# Designing a minibinder against the Toprim domain of the MG010 homolog

The target is the Toprim domain of the uncharacterized protein MG010 homolog from Mycoplasma pneumoniae.

Target sequence: NTIYLVEGDFDWLAFRKGGILNCLPLCGLTLSDKQMKFFQQSKIEKVVLCLDNDFAGKVAAANLERILKNAGFQVKVVQLKGK

Starting binder sequence: SREERLRELREARREFEDKVRRTARRRRAAGLAGEVAELSAFEAGWFLLSFPGDFITLEQAQAFADRVAEKAKSPEDRPEVVIEEARRLFAELQ

Modelled complex:
């Protein structure tokens, strides 16, 4: 199972309109241990990071990729178009 | 302090309920309906775990999501079920 993580509510709505329902918004560009365990209990194995393509988003994506891979997830980072 | 905790819990409940209502309203205003428009049980559990202050355990969020999934008879009923179950959960935290 795959989950798409986006930065905010606008992206979250856009993904659902595009037919991607397995999408969740991040609050504060971080993930807690409870959030990661919630994914594991839901049998999510792959996380796609779809964060903003600005400095803060890139830093968050790099950090989250490291944390998620260490927790055992497959991780893909996708850069969103638009500045 | 206990007063600070109770204030934080009430604020978290209000923010959660507002988020649930806004999410469904925005999706319906965008032309979505049914399962696509309505907040899923999984999304609701995720939101409970996203609040600062560490109010909700993983077990509580999972049980909450399970109860929402069990009690909602249709996608259109789910927002009210989410709010009802959240009020019950937050009352238990006090």
């Amino acid at each position: 199972n795959t989950i798409y993580l986006v930065e905010g509510d606008f992206d979250w709505l856009a993904f659902r309109k595009g037919g991607i329902l397995n999408c969740l918004p991040l609050c504060g560009l971080t993930l807690s241990d409870k959030q990661m365990k919630f994914f594991q209990q839901s049998k999510i194995e792959k996380v796609v990071l779809c964060l903003d393509n600005d400095f803060a988003g890139k830093v968050a994506a790099a950090n989250l990729e490291r944390i998620l891979k260490n927790a055992g997830f497959q991780v893909k980072v996708v850069q969103l178009k638009g500045k | 302090s206990r007063e600070e905790r109770l204030r934080e819990l009430r604020e978290a409940r209000r923010e959660f309920e507002d988020k649930v209502r806004r999410t469904a309203r925005r999706r319906r205003a965008a032309g979505l309906a049914g399962e696509v428009a309505e907040l899923s049980a999984f999304e609701a559990g995720w939101f409970l775990l996203s609040f600062p202050g560490d109010f909700i355990t993983l077990e509580q969020a999972q049980a909450f999501a399970d109860r929402v999934a069990e009690k909602a008879k249709s996608p259109e009923d789910r927002p009210e079920v989410v709010i009802e179950e959240a009020r019950r959960l937050f009352a238990e935290l006090q």

Every structure and every effect described here is a computer prediction, with nothing measured in the lab.

## Helix 3 and the flanks of helix 2

Round 1 makes the substitution Q62K in binder helix 3, where the glutamine only grazes target F38 and Q41. The variant scores far below the starting design, which remains the baseline, the best design so far and the one on which each new round builds. The binder can no longer be placed on the target with confidence. Lysine adds length and a positive charge, but the faint original contacts do not explain so large a drop.

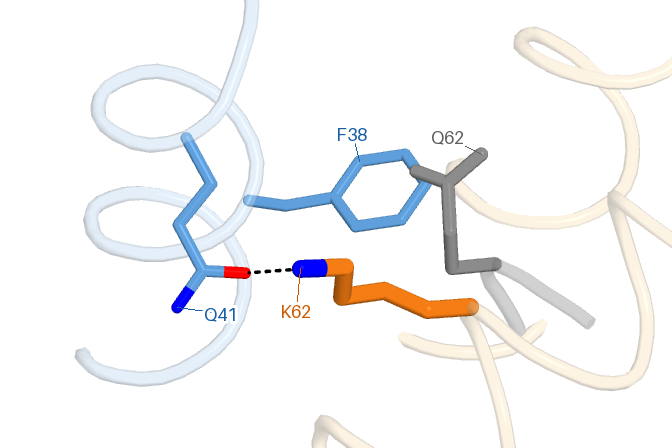
Q62K beside target F38 and Q41, with the old side chain in gray, the new one in orange and target residues in blue. Here and below, any dashes link polar atoms that lie close in one sampled model; the text follows the consensus of the predictions, so the two can differ.

Round 2 tries L39I in the loop before helix 2, where the leucine rests against target W12. The substitution is predicted to be harmful and is not kept. I39 makes no lasting contact with the target. Isoleucine has the same atoms as leucine but branches closer to the backbone, which may keep it from reaching the tryptophan ring.

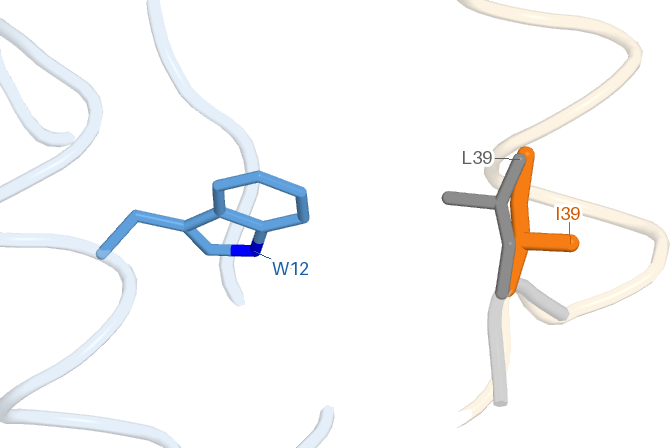
L39I shown with target W12.

Round 3 introduces D54Y at the end of helix 2, replacing an aspartate that forms a salt bridge with target K34. This design scores far below the baseline and is dropped. No reliable arrangement of the complex emerges, so the cause is uncertain. A bulky ring may fit poorly here, or the site may prefer a negative charge.

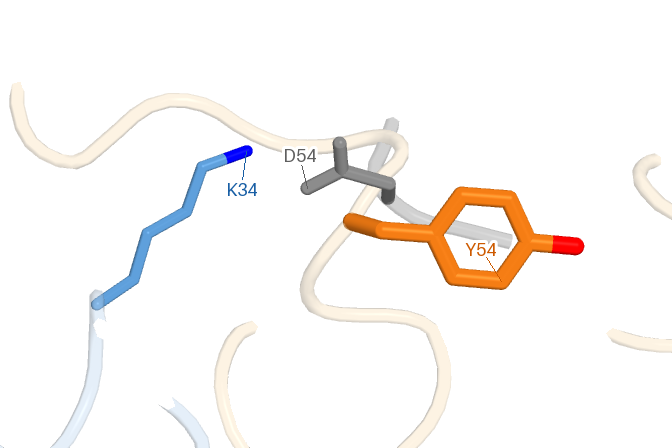
D54Y shown with target K34.

Round 4 combines L39I/Q62K/E70R. In the baseline, L39 lies against target W12, Q62 grazes target F38 and Q41, and E70 in helix 3 has no consistent partner on the target. The combination scores above the baseline and replaces it, so all three substitutions carry forward. K62 now packs against target Q41, while neither I39 nor R70 holds a contact. Two substitutions that are predicted to be harmful alone thus belong to an improved design. R70 might alter the charge balance along helix 3, but it is not tested alone, and the contacts do not account for the reversal.

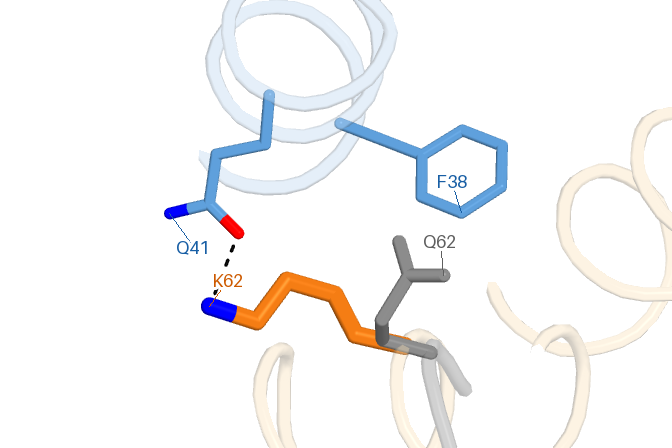
Q62K shown with target F38 and Q41.

## Helix 2 and its neighbors

Round 5 makes F42W/W46T/L58M. In helix 2, F42 touches target L24, F38, F39 and S42. One turn along, W46 sits among target L5, L24, L31, Q35, F38 and F39 and hydrogen bonds to the backbone of target P25. L58, in helix 3, lies against target K37, F38 and Q41. The set is predicted to be very harmful and is discarded. The binder's position on the target becomes uncertain. A small threonine seems unlikely to fill the largely hydrophobic space around W46, although any of the three changes could contribute.

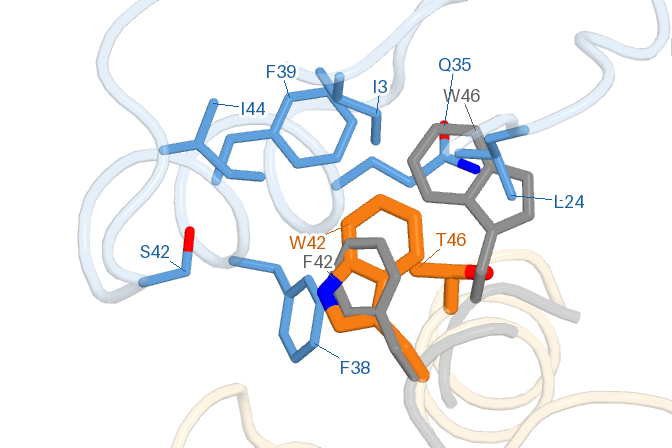
F42W and W46T among target I3, L24, Q35, F38, F39, S42 and I44.

Round 6 tests E43N in helix 2. The glutamate hydrogen bonds to target W12, packs against target W12 and L24, and forms a salt bridge with target R16. The variant scores far below the baseline, so E43 stays. The prediction finds no dependable binding mode. Asparagine is shorter and neutral, so it cannot form the salt bridge and probably struggles to reach the ring NH of the tryptophan.

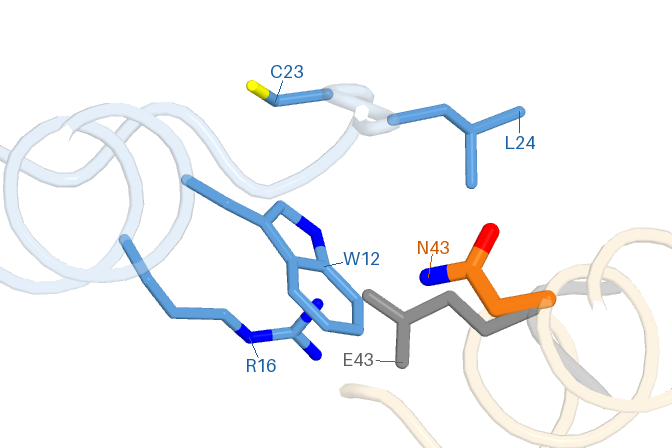
E43N laid onto the earlier design's pose, with target W12, R16, C23 and L24.

Round 7 brings together K19Y/I56V/K62E. K19 in helix 1 forms a salt bridge with target D9, the loop residue I56 makes a backbone hydrogen bond to target K34, and K62 lies against target Q41. Together they score far below the baseline, and none is retained. Y19 now touches target C27, E62 touches target F38, and V56 preserves the backbone bond. Elsewhere in helix 1, T23 leaves target W12, and R27 moves from target R16 to a salt bridge with target D9. Losing the K19 charge pair may let this helix shift, but that cannot be separated from the other changes, including the charge reversal at position 62.

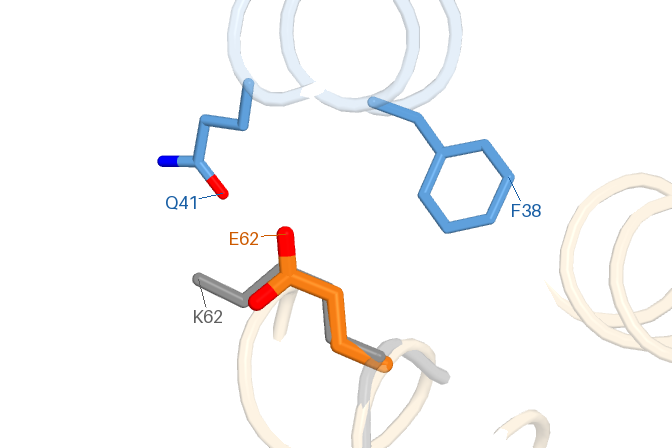
K62E shown with target F38 and Q41.

Round 8 places L49W in helix 2, where the leucine contacts target K34 and F38. The change is predicted to be very harmful, and the baseline stands. The complex cannot be modelled with confidence. A likely reading is that the space between these target side chains suits a leucine but cannot take a broad, rigid indole ring.

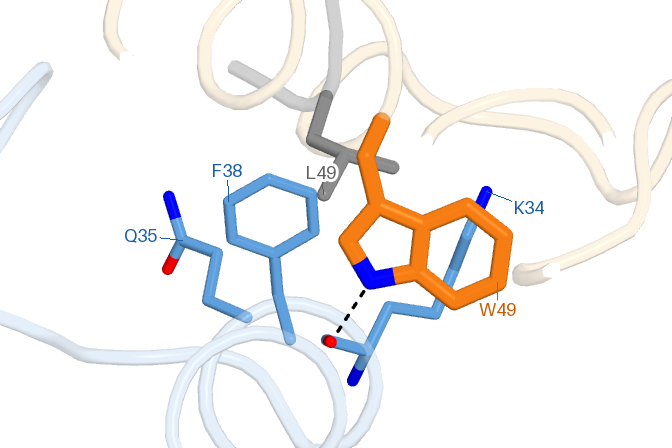
L49W shown with target K34, Q35 and F38.

Round 9 makes the single substitution W46M. The tryptophan fills the pocket lined by target L5, L24, L31, Q35, F38 and F39 and bonds to the backbone of target P25. Methionine scores far below it and is not adopted. M46 still touches target L24, Q35, F38 and F39 and gains a backbone hydrogen bond to target Q35, but it misses target L5, L31 and P25. Helix 1 also loses the links from K19 to target D9 and from T23 to target W12. Hydrophobicity alone appears insufficient in this pocket, where tryptophan offers both a wide surface and a hydrogen bond donor.

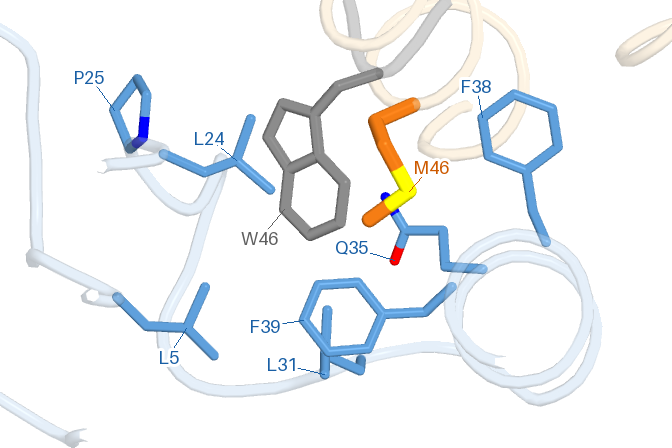
W46M among target L5, L24, P25, L31, Q35, F38 and F39.

## The surface around target W12 and R16

Round 10 tries F47L in helix 2, where the phenylalanine leans on target W12. The substitution is predicted to be helpful and joins the baseline. L47 touches the same tryptophan, so the contacts give no clear explanation. The smaller, more flexible side chain may simply settle against the ring more easily.

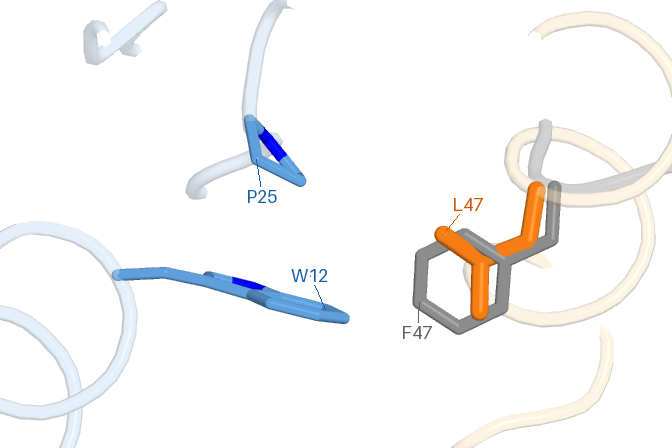
F47L shown with target W12 and P25.

Round 11 turns to R27L in helix 1. The arginine packs against target L13 and R16, which puts two positive charges close together. The variant scores far below the baseline, and R27 is retained. L27 touches only target L13, and binder L32 also loses its packing against target R16. New hydrogen bonds, a backbone one between E38 and target R16 and another between K62 and target Q41, do not compensate. The packing of the long arginine side chain may be worth more than the repulsion costs, so an apparent charge conflict need not be a defect.

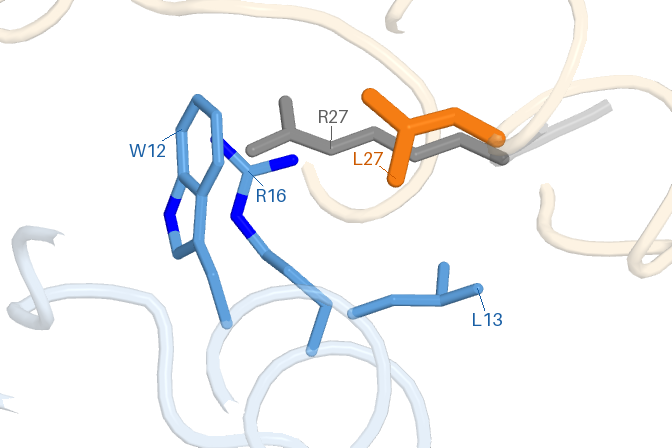
R27L shown with target W12, L13 and R16.

Round 12 tests E43H, replacing the glutamate that hydrogen bonds to target W12, touches target L24 and pairs with target R16. Histidine is predicted to be very harmful here and is set aside. As with asparagine, the binder has no trustworthy placement. Both replacements can form hydrogen bonds, but neither carries a negative charge, which suggests that the site depends on a carboxylate reaching target W12 and R16 together.

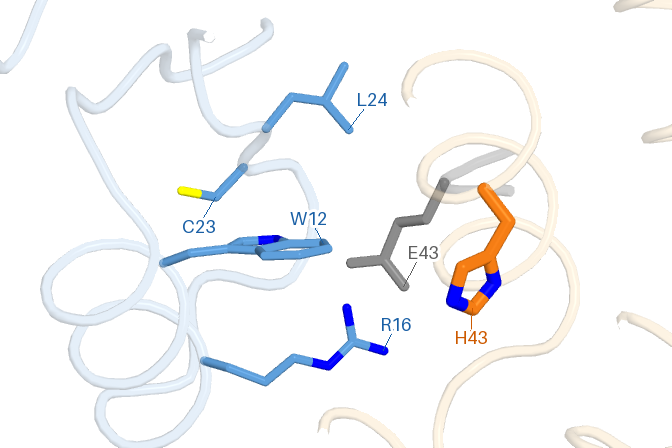
E43H laid onto the earlier design's pose, with target W12, R16, C23 and L24.

## The surface around target F38

Round 13 combines F42W/W46L/L58V. F42 contacts target L24, F38 and S42, W46 occupies its pocket and bonds to target P25, and L58 lies against target K37, F38 and Q41. The result scores far below the baseline, which is unchanged. W42 extends to target I3, F39 and I44, and V58 trades target Q41 for target K34. L46 loses target L5, L31 and P25, just as methionine does. That parallel makes position 46 a plausible cause, although this round does not isolate it. Broader contact at position 42 does not rescue the set.

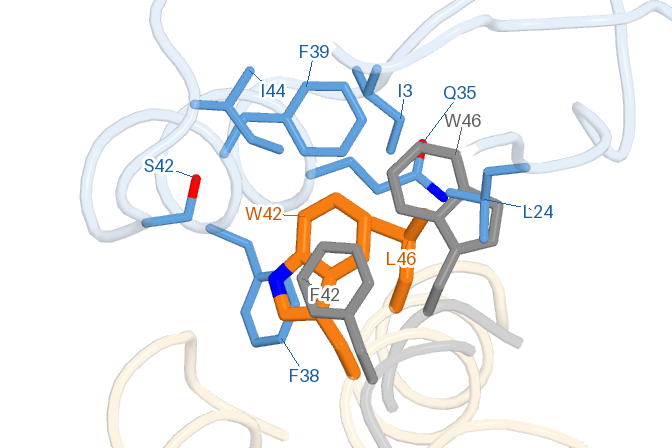
W46L and F42W among target I3, L24, Q35, F38, F39, S42 and I44.

Round 14 introduces G45Y in helix 2, where the glycine only brushes target F38. The substitution is predicted to be very harmful and goes no further. Y45 does pack against target F38, and new backbone hydrogen bonds join W46, L49 and G53 to target Q35, S32 and K34, respectively. However, K19 loses target D9 and T23 loses target W12. The added ring may act as a wedge, tilting the binder so that helix 2 gains contacts at the expense of helix 1.

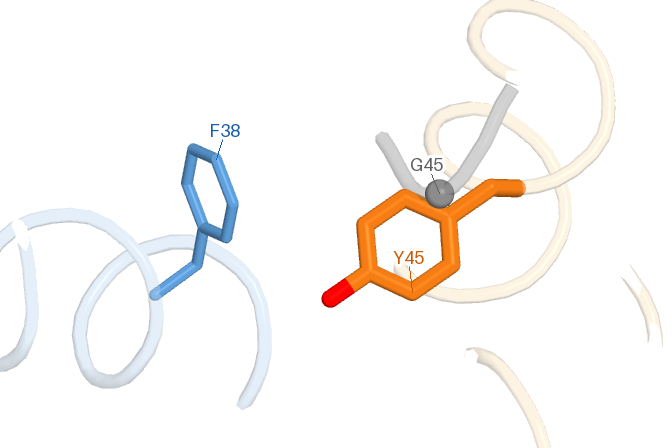
G45Y shown with target F38.

Round 15 makes F42N, changing the ring that rests on target L24, F38 and S42. This variant scores far below the baseline, so the phenylalanine stays. No convincing complex is predicted. A small polar amide is probably a poor cover for the hydrophobic leucine and phenylalanine on this part of the target.

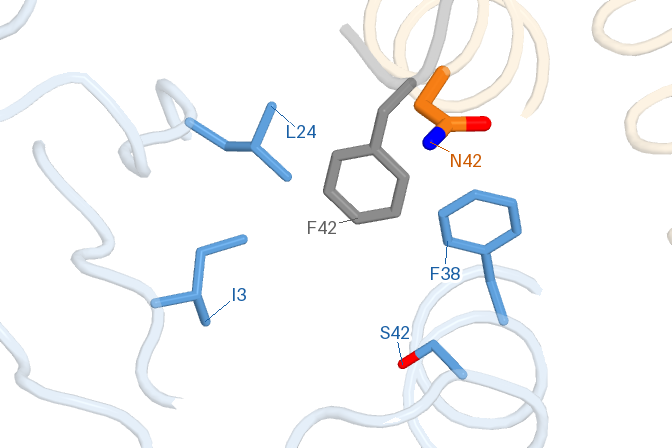
F42N shown with target I3, L24, F38 and S42.

## The C-terminal part of helix 2 and beyond

Round 16 tries S50D in helix 2, where the serine hydrogen bonds to target Q35. Aspartate is predicted to be very harmful and is rejected. D50 only skims target C27 and Q35, and the hydrogen bond disappears. Helix 1 rearranges too, with R27 taking over target D9 and W12 from K19 and T23. The serine hydroxyl can donate a hydrogen bond, whereas a carboxylate cannot and is costly to shield from water, which may explain the poor fit.

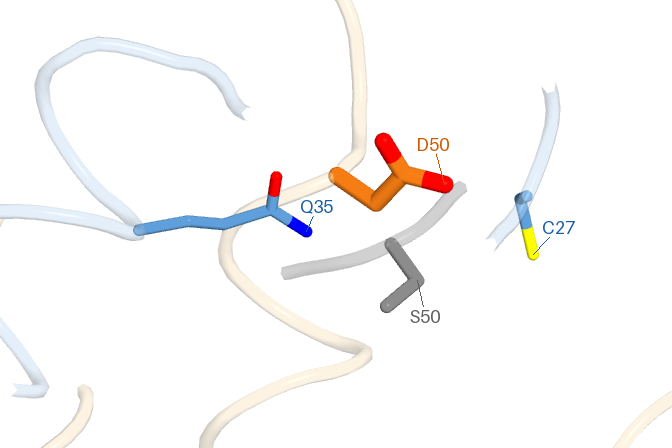
S50D shown with target C27 and Q35.

Round 17 makes D54E, lengthening the acid that forms a salt bridge with target K34. The variant scores about level with the baseline, which keeps D54. E54 hardly reaches the lysine, so the salt bridge itself seems dispensable. The large drop with tyrosine in round 3 therefore more likely reflects its bulk or the removal of negative charge from this region.

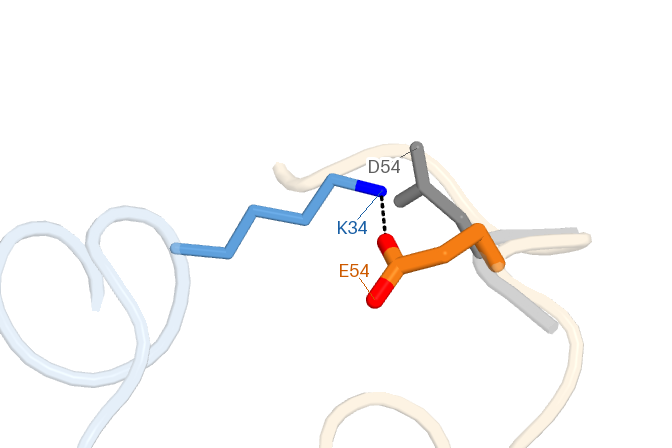
D54E shown with target K34.

Round 18 tests P52F late in helix 2, at a proline with no persistent target contact. The design scores above the baseline and takes its place. F52 does not engage the target either, and the differences appear elsewhere. K19 now packs against target D9 and W12, and R22 gains a salt bridge with target D9, while R27 leaves target L13 and D54 loses its bridge to target K34. Proline lacks the backbone NH that a regular helix uses, so replacing it may relax helix 2 and change how the whole binder sits.

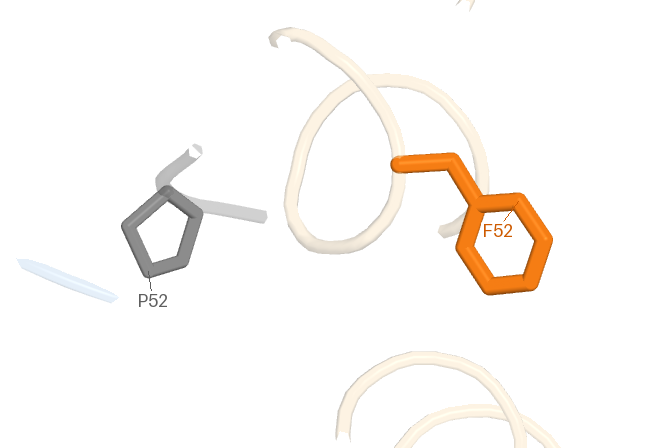
P52F with the old binder laid onto the new pose and no target residue near enough to draw.

Round 19 makes E76R in helix 4, where the glutamate has no regular partner on the target. The substitution is predicted to be harmless but brings no clear gain, so the baseline keeps E76. R76 also stays out of contact, which probably explains why reversing the charge matters so little.

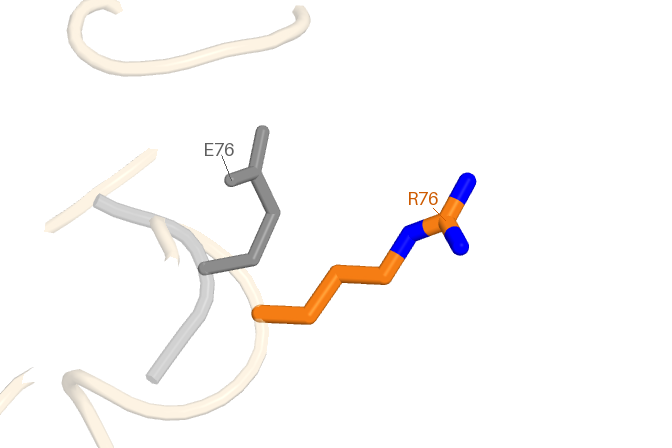
E76R, with no target residue near enough to draw.

## The interface as a whole

The best design is the baseline from round 18. It carries L39I/F47L/P52F/Q62K/E70R, scores far above the starting design and has a confidently predicted interface.

Final binder sequence: SREERLRELREARREFEDKVRRTARRRRAAGLAGEVAEISAFEAGWLLLSFFGDFITLEQAKAFADRVARKAKSPEDRPEVVIEEARRLFAELQ

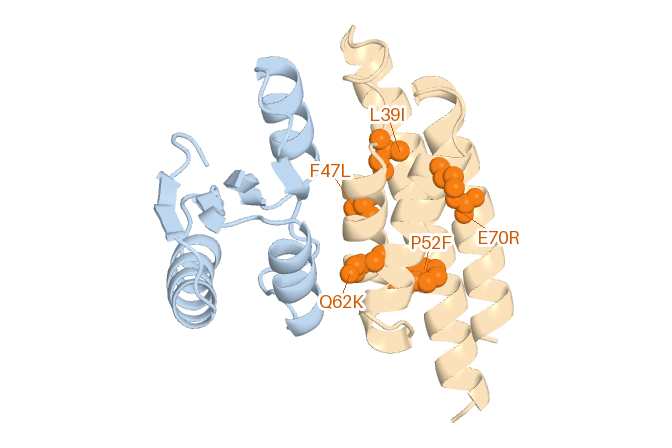
The whole final complex, with the target in pale blue, the binder in pale orange and the side chains that differ from the start as orange spheres.

The predictions favor a binder whose helix 2 covers the hydrophobic surface around target L24, F38 and F39. Position 46 is best served by tryptophan, which reaches target L5 and L31 and bonds to the backbone of target P25. Around it, the favored pattern is phenylalanine at 42, glycine at 45 and leucine at 49. Leucine at 58 borders the same surface, although it is only varied together with other positions. At 47, leucine is preferred to phenylalanine against target W12.

The favored polar contacts come from a glutamate at 43 that joins target W12 and R16, and a small neutral serine at 50 that bonds to target Q35. In helix 1, the positive side chains of K19, R22 and R26 pair with target D9 in the final model, and arginine is preferred to leucine at 27. K62 bonds to target Q41, but its introduction is favored only alongside I39 and R70. Phenylalanine is preferred to proline at 52, apparently through an indirect effect.

The predictions argue against shrinking W46, replacing F42 with a small polar residue, removing the charge of E43 or placing an acid at 50. They also disfavor large aromatic side chains at 45, 49 and 54, where a close fit to this target appears to matter more than added surface.